Designing an antibody Fv against VapC

The target is the bacterial ribonuclease VapC.

Target sequence: MASFFVDTNVFLRFLTNDDPAKAKRAETLFRDALRGKVKLATSLLVIAEIVWTLESFYKLEKSDIAAKVEKILNTPNLFCPETPLLFMALDLYVHANIDFVDAYNAFHMKEQGLTEILTYDRKHFARIPWVQIGEL

Starting Fv, numbered sequentially along each chain: VH: EVQLVQSGGDLVQPGGSLRLSCAVSGFTFRSYWYTWVRQAPGRGLEWVSLIFVSGNTFYADSVKGRFTISRDNSKNTLYLQMNSLRVEDTAVYYCARQNDNEDSGYSFAYWGQGTLVTVSS VL: DIQMTQSPSALSASVGDRVTITCQASQDVYDNLNWYQQKPGKAPKLLIYDASNLQTGVPSRFSGGGSGTDFTFTISSLQPEDIATYYCHQYVSGSFTFGQGTKVELK

Every structure and binding outcome here is a computed prediction, not a measurement.

The first mutant carries heavy F58Y + heavy Q98V + light V92W. Compared with the starting design, our initial reference, it shows a large loss of predicted affinity. In the reference, heavy F58 rests on target P129 and W130, heavy Q98 hydrogen-bonds to target H95, and light V92 grazes target A126. Valine cannot make that hydrogen bond, but the mutant has no reliable bound structure to show which change matters.

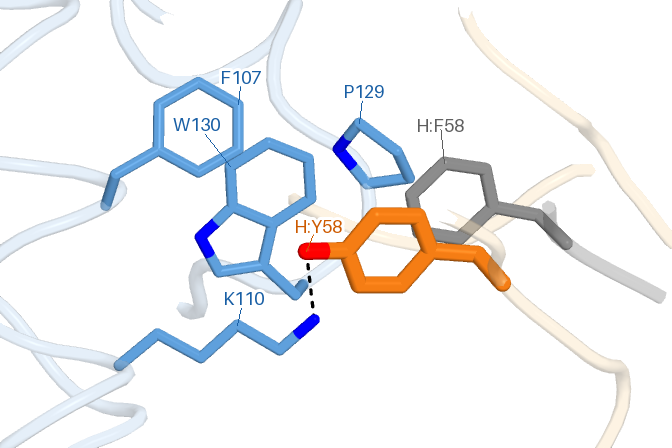
Heavy F58Y near target P129 and W130, with the old side chain gray, the new one orange and target residues blue. Dashes in these pictures mark polar contacts in a single prediction; the text follows the consensus of the predictions, so the two can differ.

Heavy V53P + E102G + D103G is a large loss for predicted binding. Heavy V53 normally makes a backbone hydrogen bond to target D91, heavy E102 bonds to target S63, and heavy D103 forms a salt bridge with target K62. The mutant cannot be placed with confidence. Proline lacks a backbone NH and paired glycines can loosen a loop, so either may contribute.

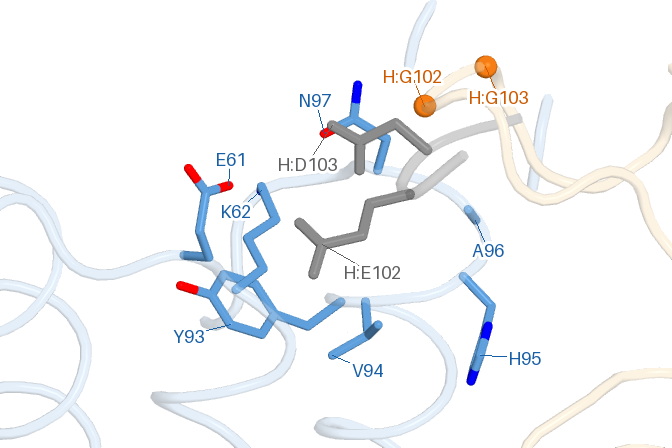
Heavy E102G and D103G near target E61, K62, V94 and N97.

Modelled binding by the heavy E102P + D103G mutant trails that of the reference. The bonds to target S63 and the salt bridge to target K62 disappear, and both new residues only brush the surface. Giving up polar contacts at both positions is a plausible cause.

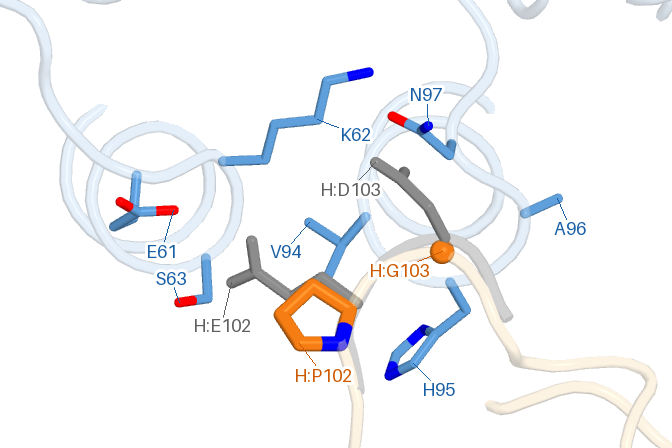
Heavy E102P and D103G beside target K62, S63 and V94.

When heavy V53L + light D31E + light S93T is introduced, the complex is predicted to be much weaker. In the reference, light D31 pairs with target K123 and R127, while light S93 bonds to the target backbone at A126 and V131. All three substitutions keep their chemical character but add bulk, which may crowd the site, though the mutant's structure is too uncertain to tell.

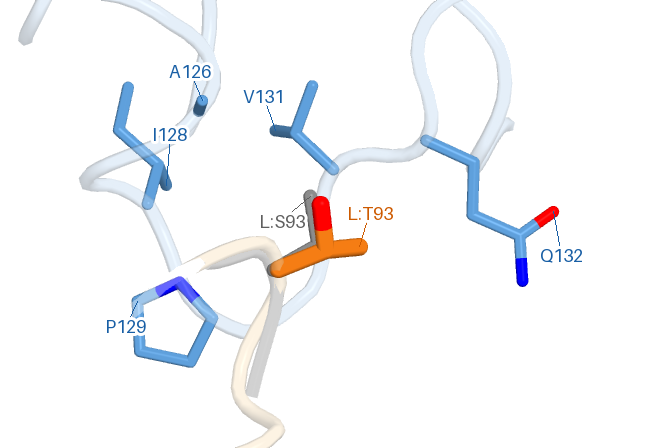
Light S93T near target A126, P129 and V131.

All told, the heavy Q98H + heavy G105L + light Y91S mutant is expected to bind far more weakly. Heavy Q98 and G105 originally hold target H95 through side chain and backbone respectively, and light Y91 lies against target R127. No dependable pose emerges, so disruption around those target residues is only a guess.

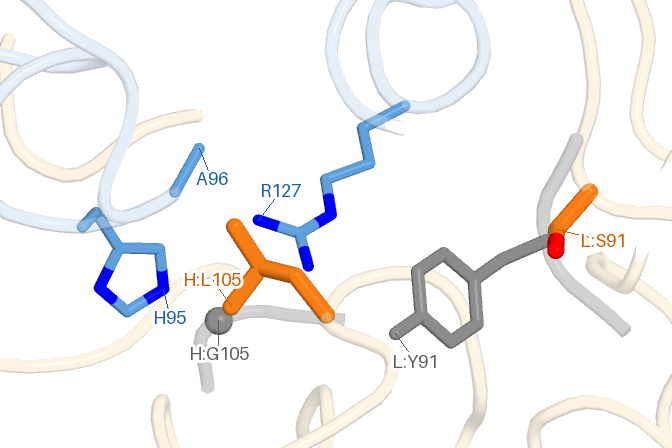
Heavy G105L and light Y91S with target H95, A96 and R127.

Relative to the reference, the binder carrying heavy D103G + heavy G105H + light N32Q loses predicted affinity. Heavy H105 gains hydrogen bonds to target A96 and R127, but gives up the glycine's backbone bond to target H95. Light Q32 touches target A126 instead of bonding to R127, and the heavy chain loses links to target K62, S63, L92 and W130. The local gains seem too small to repay the wider disturbance.

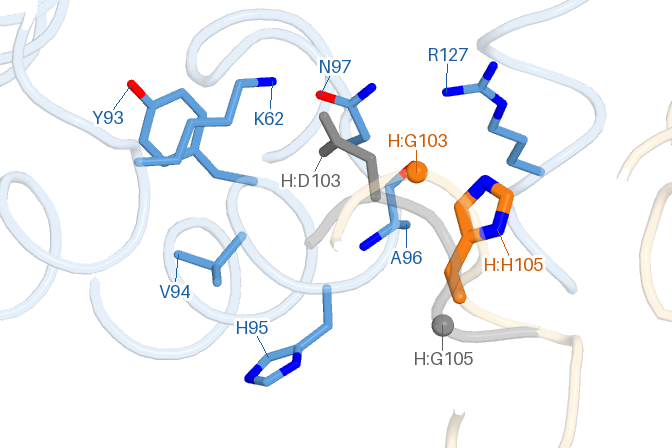
Heavy D103G and G105H among target K62, H95, A96 and R127.

Heavy S54Y + Q98N is a computed loss for binding. The tyrosine reaches target E70, F87 and L90, but the serine's side-chain bond to target D91 is gone, and heavy W33 loses its hold on target D91 and L92. The shorter heavy N98 scarcely reaches target H95. New contacts at the rim apparently cannot replace these central ones.

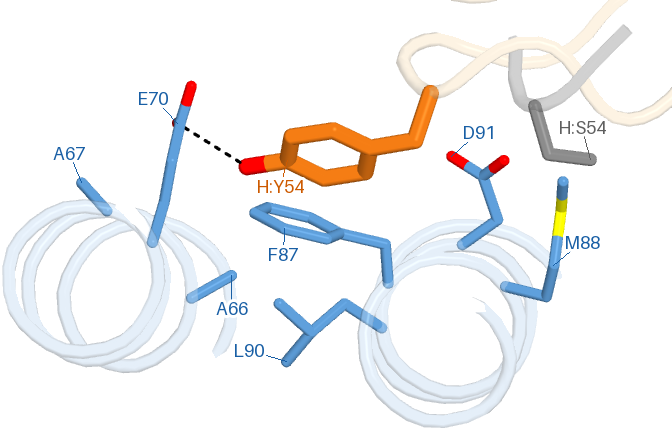
Heavy S54Y with target E70, F87, L90 and D91.

Predicted binding by the heavy D103R + heavy Y106E + light N32F mutant falls far behind the reference. Heavy D103 had paired with target K62, while heavy Y106 and light N32 both hydrogen-bonded to target R127. Arginine could repel the lysine, and phenylalanine has no polar group to offer, but there is no trustworthy structure to check either idea against.

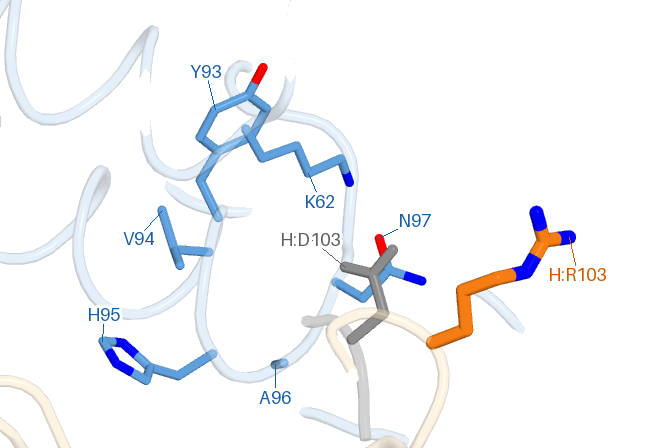
Heavy D103R near target K62, V94 and N97.

With heavy Q98E + heavy D103G + light F96W, the modelled complex is tighter, and this mutant becomes the reference. Light W96 settles against target P129, where phenylalanine made no steady contact, and heavy F52 gains contact with target W130. Heavy E98 keeps the hydrogen bond to target H95. Heavy G103 loses the salt bridge to target K62 but keeps its backbone bond to target V94, so that bridge appears dispensable here. A broad aromatic face on proline is an attractive explanation, though no single substitution can take the credit.

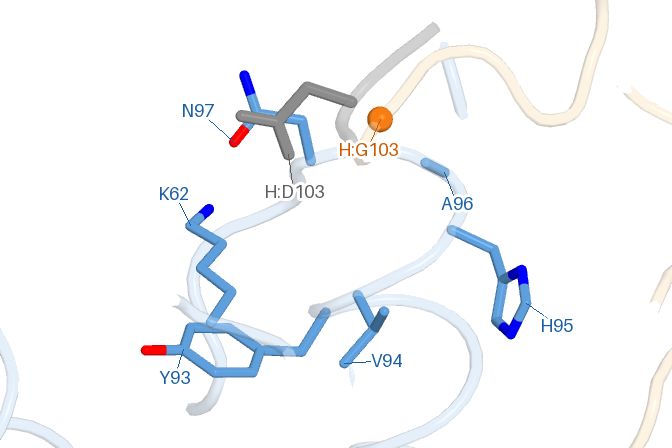
Heavy D103G beside target K62, V94 and N97.

Overall, the light Y30D + V92F mutant is predicted to bind about as well as the new reference, and is not kept. Light Y30 covered target R122, K123 and A126, whereas aspartate retains only K123. Meanwhile light F92 spreads over target R122, A126 and I133, and light D28 gains a salt bridge to target R122. The gains and losses may simply cancel.

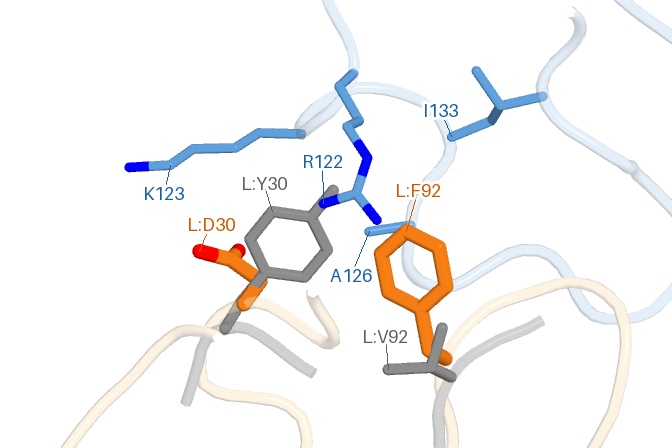
Light Y30D and V92F with target R122, K123, A126 and I133.

Against the reference, the binder carrying heavy W33T + S54W + G103L shows a steep drop in predicted affinity. Heavy W33 had bonded to target D91 and covered L92, H95 and A96, a patch that threonine is probably too small to span. Tryptophan at heavy 54 may also crowd target D91. The mutant's placement remains unresolved.

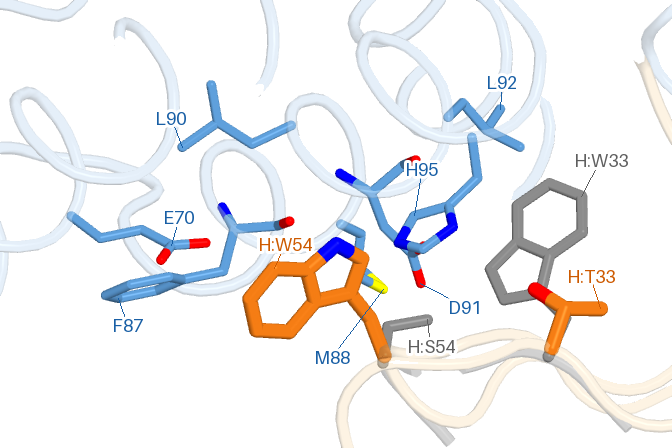
Heavy W33T and S54W, laid onto the earlier design's pose, near target F87, D91, L92 and H95.

Heavy F52W + heavy E98G + light S93R is a major setback for predicted binding. In the reference, heavy F52 fits against target L92 and W130, heavy E98 bonds to target H95, and light S93 sits close to target A126 and P129. No convincing complex results, perhaps because a bonding side chain is deleted while two snug positions grow.

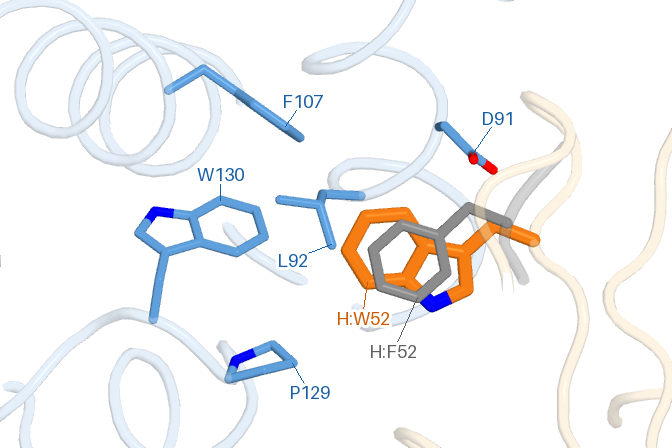
Heavy F52W near target L92, F107, P129 and W130.

Computed binding by the heavy F52Q + heavy S104R + light S93P mutant lags far behind the reference. Glutamine removes the ring that met target L92 and W130. Heavy S104 and light S93 had made backbone bonds to target H95 and A126 respectively, which a bulky arginine and a rigid proline could upset. Without a credible pose, these causes cannot be separated.

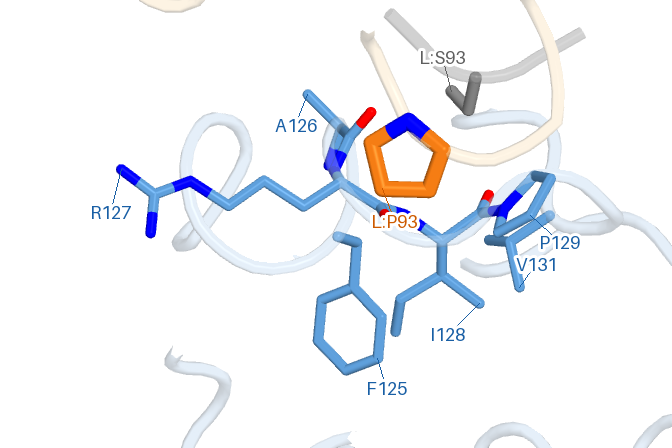
Light S93P, laid onto the earlier design's pose, near target A126, P129 and V131.

When light N32Y + Y91F is introduced, the predicted complex is tighter, and both substitutions join the reference. Light N32, which by now only skimmed the target, becomes a tyrosine that lies along target K123, A126 and R127 and hydrogen-bonds to the K123 backbone. Light 91 makes only glancing contact before and after. The contacts point to light Y32, whose ring suits the long aliphatic stems of lysine and arginine, but it is not tested alone.

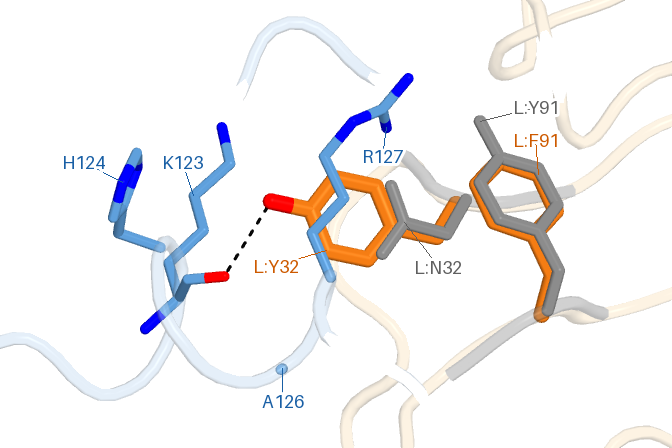
Light N32Y and Y91F with target K123, A126 and R127.

On balance, the heavy F52Y + light Y30D + light G94D mutant is expected to bind more weakly. Heavy Y52 keeps the same partners, target L92 and W130. Light D30 gains a salt bridge to target K123, but leaves target A126, and light D31 loses its own bridge to that lysine. Light D94 forfeits the glycine's backbone bond to target P129. One ion pair thus seems merely to replace another while other contacts are lost.

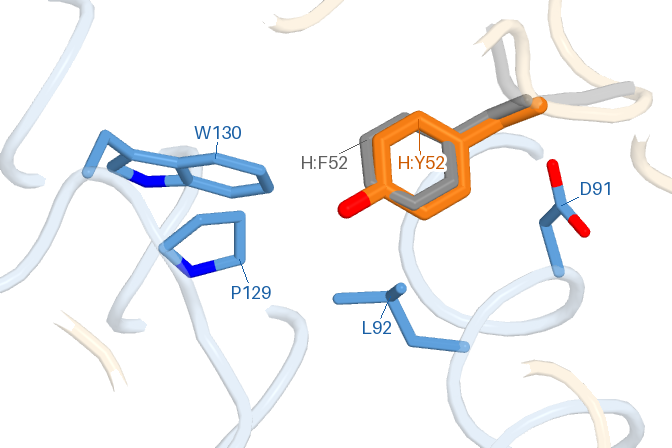
Heavy F52Y beside target L92 and W130.

Compared with the reference, the binder carrying heavy S54T + N56V + N101Y gains predicted affinity and is carried forward. Heavy T54 preserves the serine's bonds to target D91 and adds contact with target F87. Heavy V56 touches target M88 as well as F107, which asparagine already reached. Modest nonpolar additions plausibly suit this greasy patch. Heavy 101 has no steady target contact in either form, so contacts cannot explain any part it plays.

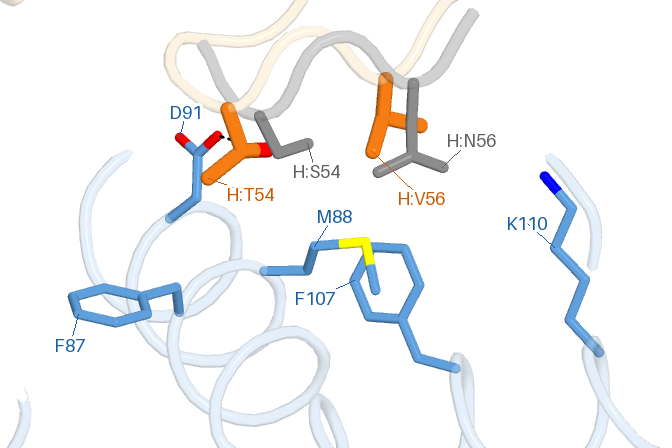
Heavy S54T and N56V with target F87, M88, D91 and F107.

That mutant is the best design overall, with a confidently modelled interface and far better predicted binding than the start. It carries heavy S54T + N56V + Q98E + N101Y + D103G and light N32Y + Y91F + F96W.

Final Fv: VH: EVQLVQSGGDLVQPGGSLRLSCAVSGFTFRSYWYTWVRQAPGRGLEWVSLIFVTGVTFYADSVKGRFTISRDNSKNTLYLQMNSLRVEDTAVYYCARENDYEGSGYSFAYWGQGTLVTVSS VL: DIQMTQSPSALSASVGDRVTITCQASQDVYDYLNWYQQKPGKAPKLLIYDASNLQTGVPSRFSGGGSGTDFTFTISSLQPEDIATYYCHQFVSGSWTFGQGTKVELK

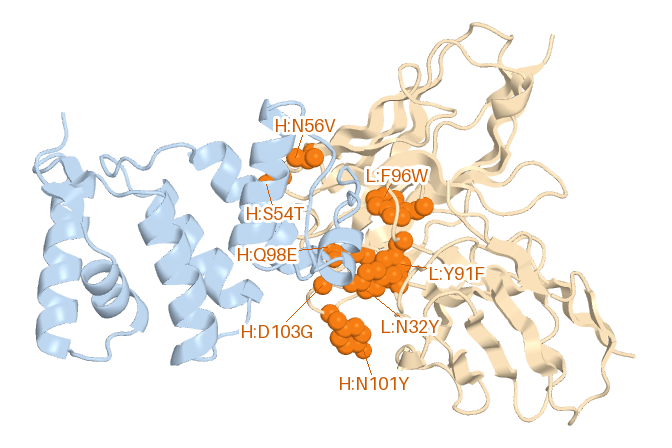
The final complex, with the target pale blue, the binder pale orange and side chains that differ from the start as orange spheres.

The predictions favor a binder anchored on target D91 and H95. That means tryptophan at heavy 33, a small hydroxyl side chain at heavy 54, and glutamate or glutamine at heavy 98, long enough to reach the histidine. The small residues at heavy 103 to 105 add backbone bonds to target V94 and H95, while heavy E102 holds target S63.

Around that anchor, they favor nonpolar contact: valine at heavy 56 for target M88 and F107, and aromatic rings at heavy 52, heavy 58 and light 96 for target L92, P129 and W130. The target's basic stretch from R122 to R127 is met by tyrosines at light 30, light 32 and heavy 106, with light D31 supplying a countercharge.

They disfavor mutants that put large rings at heavy 54, shorten heavy 33 or 98, or bring proline or extra bulk to positions that bond through their backbone, such as heavy 53, 104 and 105 and light 93 and 94. Because every substitution is tested alongside others, these preferences are inferred from combinations. The common thread is to add contact where there is room while leaving the bonds to target D91 and H95 intact.